User: The target is a DUF7736 domain-containing protein: MAETHEFPTLEVATAMTGIALCSTSISRMHEIATVLAGHDVWTHELGHRETMDAIGAHARIGLPDMPTRHEAEANWKAAAEKATSAYGDTVTVTRGTMQRSADPVSTLAGMMNKPAA

The starting binder is a nanobody, numbered sequentially along its chain: QVQLVESGGGLVQAGGSLRLSCAASRRTSNIFGMAWFRQAPGKEREFVAKINFFLGITTYGDSVKGRFTISRDNAEYLVYLQMDSLKPEDTAVYYCAASMYLDPSNDESHYAYWGQGTQVTVSS

A model of the two together, with the target as the first chain:
């Protein structure tokens, strides 16, 4: 049986788009991203564009009516309204099935500001 | 709406140090990173430094790397810019900015909230 979770719709939309559509917390974003991916997500990966884009794309298969990143960039309030119009205030999320594609330690090293080479 | 207030600017001699502060006056949690930008007279606004709210990962502009340090108060939307080994070329209005992006770039278009700016003047 597929494992499911209920979360605030705008927090899920925030994780899927990478743009804050509501007030939320780092610990909530970590929890939601882990469920959407179906594997561990480390805290720094929440700020890594490529990682979160992949998670968002995977989650969109089950949540196709969520706002896109482009829509959230253009007008975050309209994107928030799109999300709640499609799914209500809370949404049921099926745990993802992604395979981890990158080493989170290597990702962190690449994100850190290094001396100029 | 988030409002940002910079402080700590002033006049300093070359080789000196200053510490800028930026505090958010609004208690919203829709900000996941903060940055400093600067604008010298007759120049475009320039990225200086940014810090994300996920482990405090920092990035610096090439002209300040090694001399400036951005840091964040863990419990607050409060960010500092420690500026050491100041040069006359560092003279500018310094702006604090905040982003709704989980992954903000060095581009000022990623920053939705801006402070009024604080003047830093480095005499030769």
């Amino acid at each position: 049986m597929a494992e499911t979770h209920e979360f605030p719709t705008l927090e899920v939309a925030t994780a899927m788009t990478g743009i804050a559509l509501c007030s939320t917390s780092i610990s909530r974003m970590h929890e939601i991203a882990t469920v959407l991916a179906g594997h561990d997500v480390w805290t720094h990966e929440l700020g890594h564009r490529e990682t979160m884009d992949a998670i968002g794309a995977h989650a969109r298969i089950g949540l196709p009516d969520m706002p896109t990143r482009h829509e959230a960039e253009a007008n975050w309030k309209a994107a928030a309204e799109k999300a709640t119009s499609a799914y209500g205030d809370t949404v049921t999320v099926t745990r993802g099935t992604m395979q981890r594609s990158a080493d989170p330690v290597s990702t962190l090293a690449g994100m850190m500001n290094k001396p100029a080479a | 709406q988030v409002q940002l207030v910079e402080s700590g600017g002033g006049l300093v001699q070359a080789g000196g140090s200053l510490r800028l502060s930026c505090a958010a006056s609004r208690r919203t949690s829709n900000i996941f990173g903060m940055a400093w930008f600067r604008q010298a007279p007759g120049k475009e606004r320039e990225f200086v430094a940014k810090i994300n709210f996920f482990l405090g990962i920092t990035t610096y502009g090439d002209s300040v790397k090694g001399r400036f340090t951005i840091s964040r108060d863990n419990a607050e939307y409060l960010v500092y810019l420690q500026m050491d080994s100041l040069k006359p070329e560092d003279t500018a209005v310094y702006y604090c900015a905040a982003s709704m992006y989980l992954d903000p770039s060095n581009d000022e278009s990623h920053y939705a909230y801006w402070g009024q700016g604080t003047q830093v003047t480095v005499s030769s």

All structures and binding effects discussed here are computed, not measured.

Is predicted binding worse or better with Asn30Phe/Asp103Glu in the binder?

Reply: Far worse. In the starting binder, Asn30 in CDR1 only grazes target Ala20 and Cys22, while Asp103 in CDR3 rests against target Gly47 and Arg49 and forms a salt bridge with Arg69. The variant cannot be placed reliably on the target, so there are no new contacts to show which change is responsible. The starting sequence remains the working design.

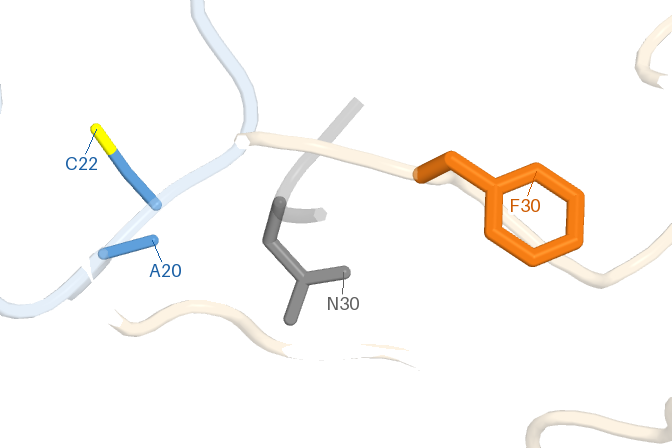
Asn30Phe, laid onto the earlier pose near target Ala20 and Cys22, with the old side chain gray, the new one orange and target residues blue. Dashes in these pictures mark polar contacts in a single prediction; only those that persist from model to model count as bonds in the text.

User: Which direction does the modelled affinity move with Phe53Leu/Asp103Asn?

Reply: Downward, so neither change stays. Binder position 53 in CDR2 loses its faint contact with target Ile26, and the pose shifts. Asn103 hydrogen-bonds to the backbone of target Gly47 but gives up Arg49 and the Arg69 salt bridge. Removing a negative charge beside arginines is a plausible cost, though the two changes are not separated.

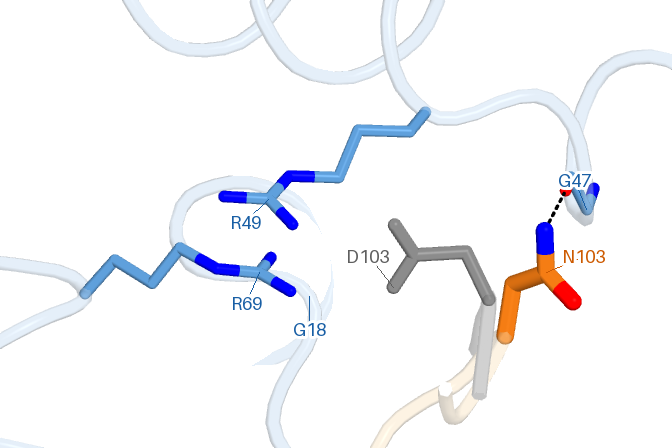
Asp103Asn, with target Gly47, Arg49 and Arg69.

User: Is Tyr101Phe/Leu102Met predicted to retain, exceed or fall short of the working design's binding?

Reply: Exceed it. In CDR3, Phe101 loses tyrosine's hydrogen bond to target Glu73 but still lies against Ile19, Arg69 and Glu73. Met102 keeps the backbone hydrogen bond with target Gly18 and also reaches Met29 and Leu46, while binder Phe32 gains contact with that same Met29. The longer, flexible methionine may fill this hydrophobic patch better than branched leucine. Both changes enter the working design.

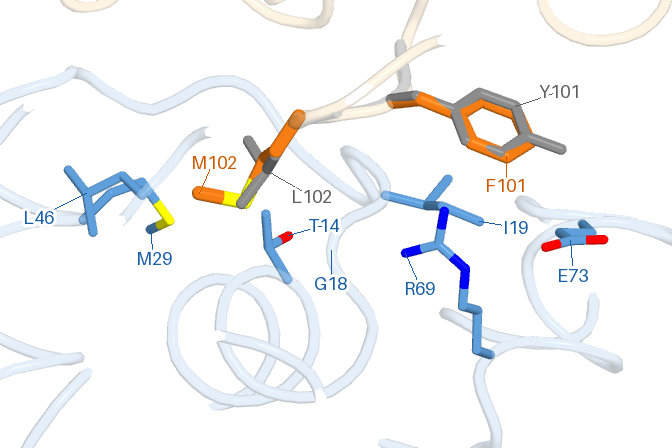
Tyr101Phe/Leu102Met, with target Gly18, Ile19, Met29, Leu46, Arg69 and Glu73.

User: Is Phe54Ile/Phe101Trp neutral as far as predicted binding goes?

Reply: No, it is strongly detrimental, and the pair is dropped. Binder Phe54 in CDR2 spans the target's helical residues Ile26, Thr43, Leu46 and Gly47, whereas isoleucine reaches only Ile26. Trp101 keeps the same partners as phenylalanine, though binder Phe32 and Met100 lose some of theirs. The contacts point toward position 54, but this pair alone cannot settle that.

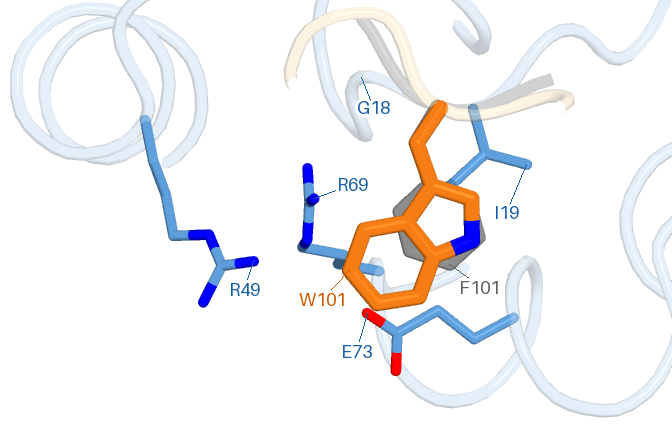
Phe101Trp, with target Ile19, Arg69 and Glu73.

User: Is computed binding worse or better with Phe54Leu alone?

Reply: Far worse. Like isoleucine, leucine holds on to target Ile26 and loses Thr43, Leu46 and Gly47. Binder Phe32 also parts from target Met29. This single change shows that position 54 matters in itself, probably because a broad aromatic ring bridges a surface that a smaller aliphatic side chain cannot. Phe54 stays.

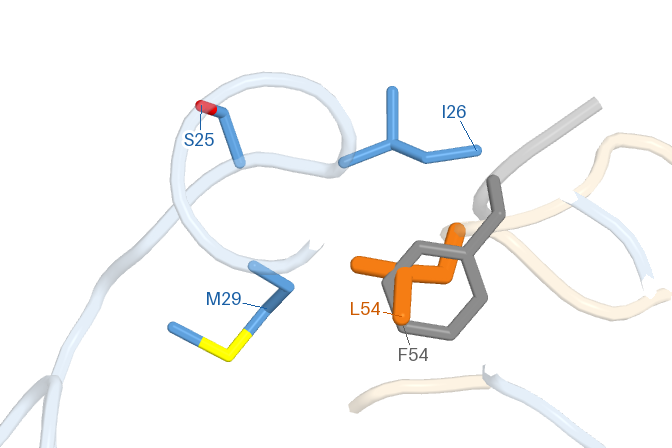
Phe54Leu, with the old binder laid onto the new pose near target Ser25, Ile26 and Met29.

User: Which way does the predicted affinity move with Phe32Met?

Reply: Downward. Binder Phe32 in CDR1 nestles among target Thr14, Ala20, Thr24 and Met29, and methionine keeps only Ala20. The pose shifts: binder Asn30 gains a hydrogen bond to the Ala20 backbone, but CDR2 loses contacts with target Thr43, His44 and Gly47. The ring seems to help seat the neighbouring loop as well as its own, and the working design keeps it.

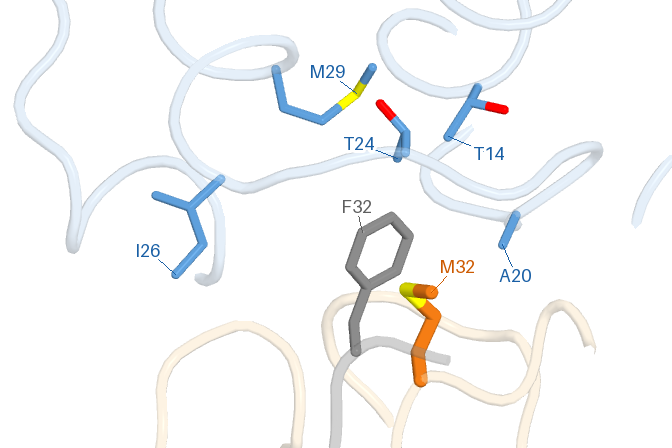
Phe32Met, with target Thr14, Ala20, Thr24 and Met29.

User: Does Ile57Arg retain, exceed or fall short of the working design's modelled binding?

Reply: It falls far short. Binder Ile57 in CDR2 leans on target Met111. Arginine keeps that contact and adds a hydrogen bond to the Met111 backbone, but the pose shifts. The local contacts do not explain so large a loss; perhaps a long, charged side chain is hard to fit beside this nonpolar part of the helix. Ile57 stays.

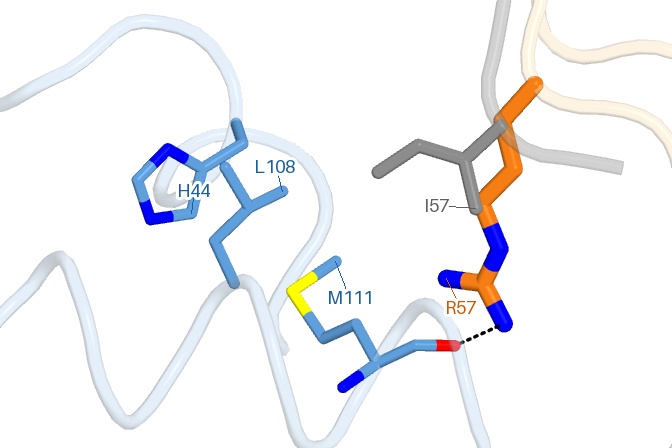
Ile57Arg, with target His44, Leu108 and Met111.

User: Is Phe101His expected to be neutral for binding?

Reply: Yes, roughly neutral. Histidine still sits against target Ile19 and Glu73, and it hydrogen-bonds to Arg69 where phenylalanine simply packs. This partly charged site appears to accept either a polar or a nonpolar ring. With no clear gain, the working design keeps Phe101.

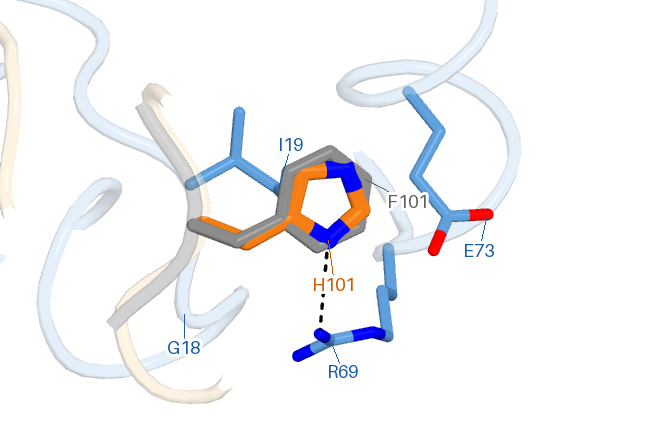
Phe101His, with target Ile19, Arg69 and Glu73.

User: Is predicted binding worse or better with Ser29Gln/Phe32Leu?

Reply: Far worse, so neither is kept. Binder Ser29 in CDR1 shares a backbone hydrogen bond with target Thr24, while glutamine merely brushes that residue. Leu32 keeps target Ala20 but loses Thr14, Thr24 and Met29, and contacts in CDR2 and CDR3 thin out too. Either change could be loosening CDR1 from the target loop.

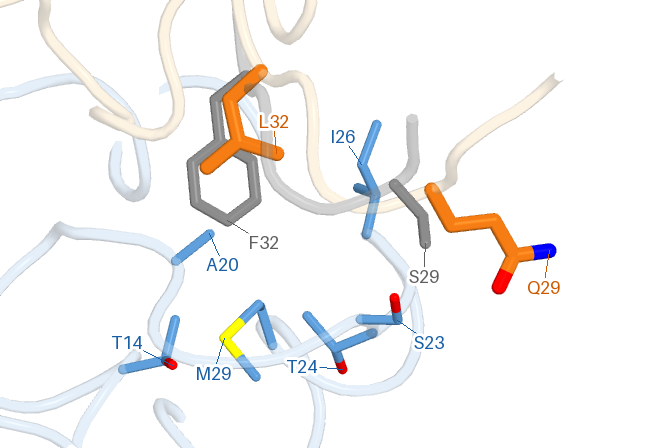
Ser29Gln/Phe32Leu, with target Thr14, Ala20, Ser23, Thr24 and Met29.

User: Which direction does the computed affinity take with Phe32Leu by itself?

Reply: Downward, though less steeply than with the pair, which suggests that Ser29Gln adds a cost there. Leu32 again reaches only target Ala20. Binder Phe54 also loses target Thr43 and Gly47, and binder Ile57 loses Met111. As with methionine, being hydrophobic is apparently not enough to replace the ring, so Phe32 remains.

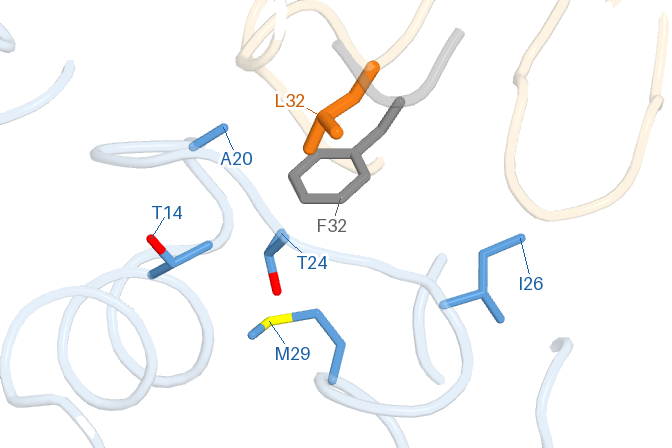
Phe32Leu, with target Thr14, Ala20, Thr24 and Met29.

User: Is Leu55Gln/Asn106Trp predicted to retain, exceed or fall short of the working design's binding?

Reply: Retain it, approximately. Binder Leu55 in CDR2 touches target Thr43 and His44; glutamine loses Thr43 but hydrogen-bonds to both the backbone and side chain of His44. In CDR3, Trp106 meets only target Ala117, just as asparagine does, and binder Phe101 loses target Arg69. The new polar contacts may offset the lost packing. The working design is unchanged.

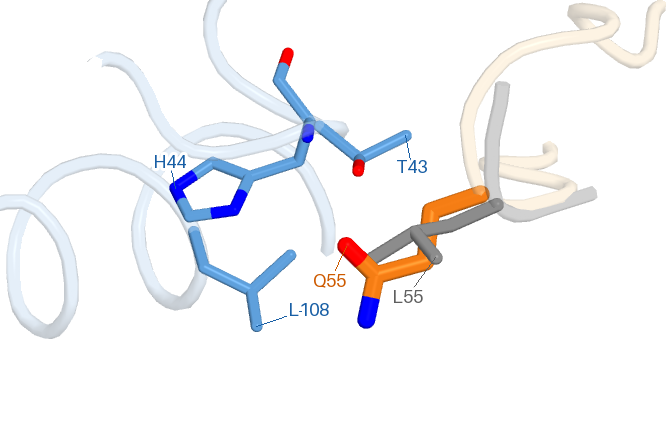
Leu55Gln, with target Thr43, His44 and Leu108.

User: Is Asn30Asp/Phe32Ile neutral for modelled binding?

Reply: No, it is very detrimental and is not carried forward. Binder Asn30 has only a glancing contact with target Ala20 and Cys22, whereas Phe32 is well surrounded. No dependable pose emerges for the variant. Losing the ring fits the other results at position 32, but the new charge at 30 could contribute.

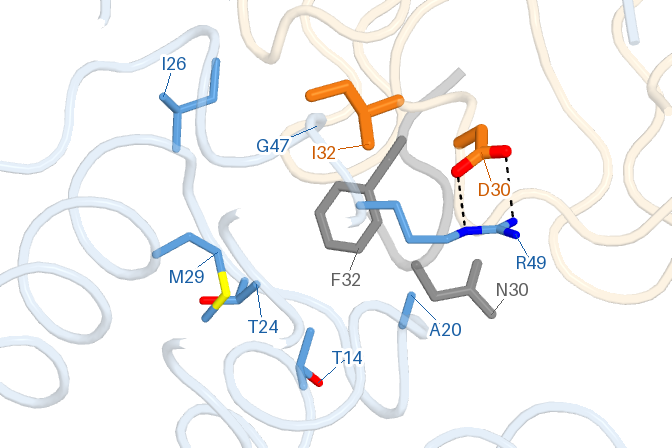
Asn30Asp/Phe32Ile, with target Thr14, Ala20, Thr24 and Met29.

User: Is binding expected to be worse or better with Asn30Ile/Phe54Val?

Reply: Far worse, and the pair is set aside. The variant's placement is too uncertain to read contacts from. Valine is smaller still than leucine, so it probably cannot cover target Ile26, Thr43, Leu46 and Gly47 as binder Phe54 does. The share belonging to Asn30Ile is unknown.

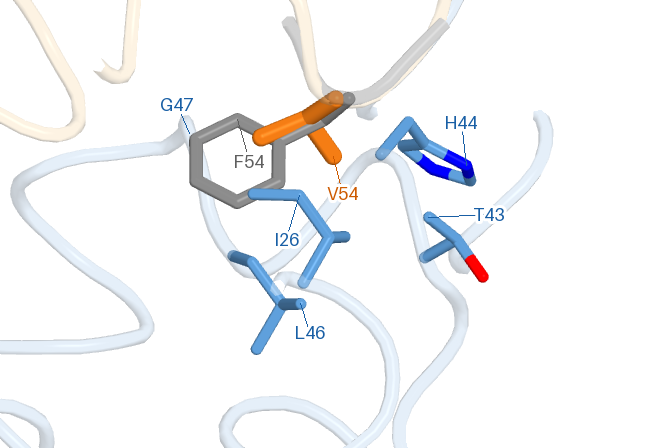
Phe54Val, with target Ile26, Thr43, Leu46 and Gly47.

User: Where does the predicted affinity go with Phe32Tyr/Phe101Leu?

Reply: Sharply downward, with no trustworthy pose. Tyrosine adds a hydroxyl that may not fit among target Thr14, Ala20, Thr24 and Met29, while leucine removes the flat ring lying against target Ile19, Arg69 and Glu73. Either could account for the loss, and both phenylalanines stay.

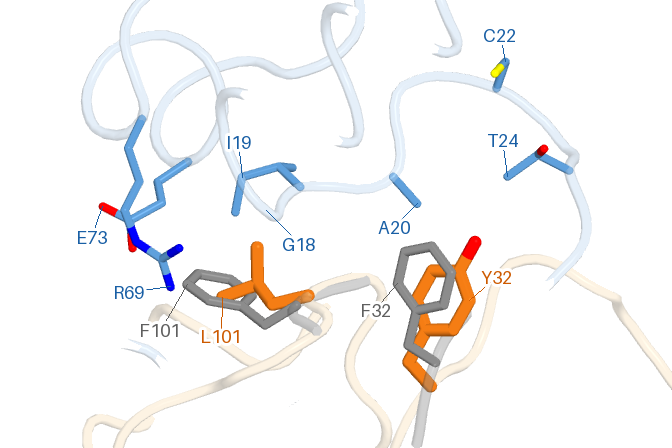
Phe32Tyr/Phe101Leu, with target Ile19, Ala20, Thr24, Arg69 and Glu73.

User: Does Ile57Leu retain, exceed or fall short of the working design's computed binding?

Reply: It retains about the same level. Leucine keeps target Met111 and also reaches Leu108, without a clear benefit. Set beside the arginine result, this suggests that binder position 57 suits a medium-sized hydrophobic residue, with the exact branching less important. Ile57 remains.

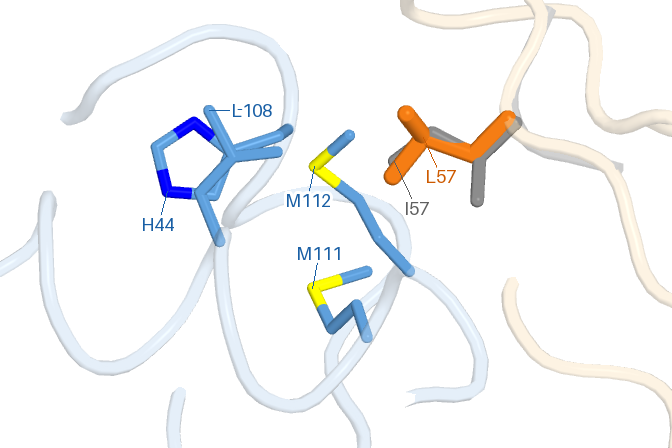
Ile57Leu, with target Leu108, Met111 and Met112.

User: Is Met102Leu a neutral change for predicted binding?

Reply: No, it is strongly detrimental, so Met102 stays. Methionine reaches target Met29 and Leu46, and restoring leucine leaves no reliable pose. This isolates Met102 as important when the binder has Phe101. The contacts do not explain the size of the loss, since the starting design docks with Leu102 beside Tyr101; the two positions may depend on each other.

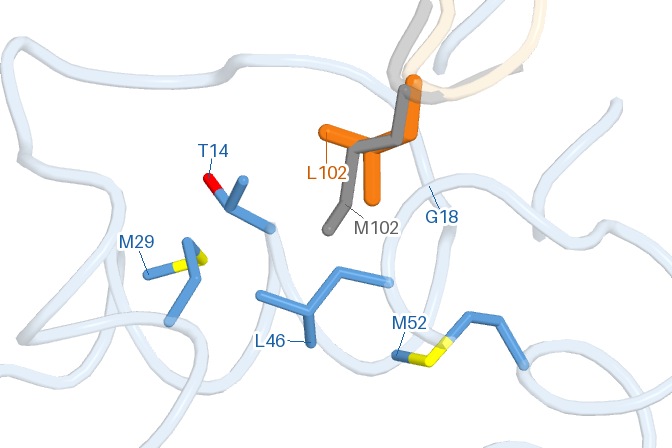
Met102Leu, with target Gly18, Met29 and Leu46.

User: Is modelled binding worse or better with Asp107Ser?

Reply: Better, and Ser107 joins the working design. Neither aspartate nor serine at this CDR3 position makes a lasting contact with the target, so the contacts do not explain the gain. Removing the charge might alter the loop's preferred shape or its electrostatics, but that is conjecture.

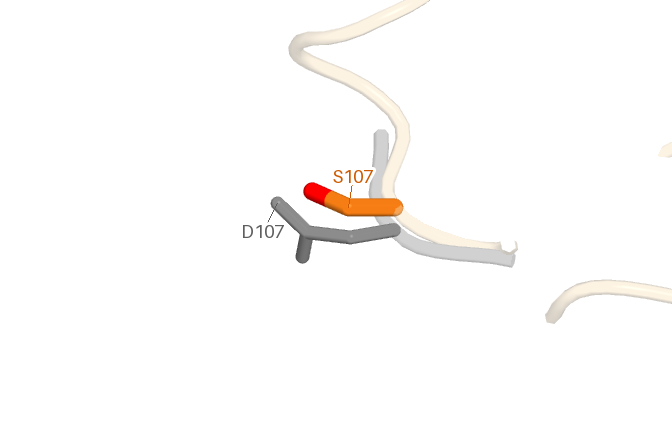
Asp107Ser, with no target residue close enough to be drawn.

User: Which design is best overall?

Reply: The one carrying Tyr101Phe/Leu102Met/Asp107Ser. It is predicted to bind far better than the start, and its interface is modelled with confidence.

Its sequence is: QVQLVESGGGLVQAGGSLRLSCAASRRTSNIFGMAWFRQAPGKEREFVAKINFFLGITTYGDSVKGRFTISRDNAEYLVYLQMDSLKPEDTAVYYCAASMFMDPSNSESHYAYWGQGTQVTVSS

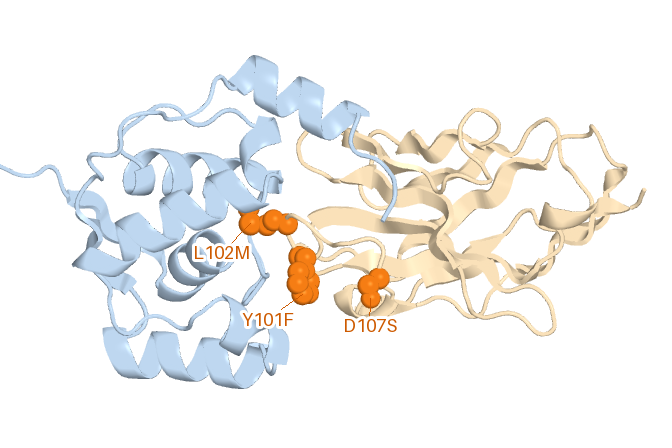
The whole final complex, with the target pale blue, the binder pale orange and the side chains that differ from the start as orange spheres.

User: What does this target want from a binder?

Reply: The predictions favor a hydrophobic core made of binder Phe32, Phe54 and Met102, which together cover target Ile26, Met29, Leu46 and their neighbours. They prefer phenylalanine at both 32 and 54, and the reach of methionine at 102. Around that core, backbone hydrogen bonds join binder Ser29, Met100 and Met102 to the target loop at Thr24, Ala20 and Gly18, respectively.

The surrounding binder positions allow more choice. Position 101 takes a phenylalanine or histidine ring, 57 takes isoleucine or leucine, and Gln55 with Trp106 is tolerated. Serine is favored over aspartate at 107. Aspartate looks the safest choice at 103, beside target Arg49, although it is never changed alone and its starting salt bridge is absent from the final model.

The predictions argue against aliphatic replacements at 32 or 54, arginine at 57, and leucine at 102 alongside Phe101. Tyr32, Gln29, Leu101 and replacements for Asn30 appear only in poorly performing pairs, so they call for caution, with their individual effects less certain.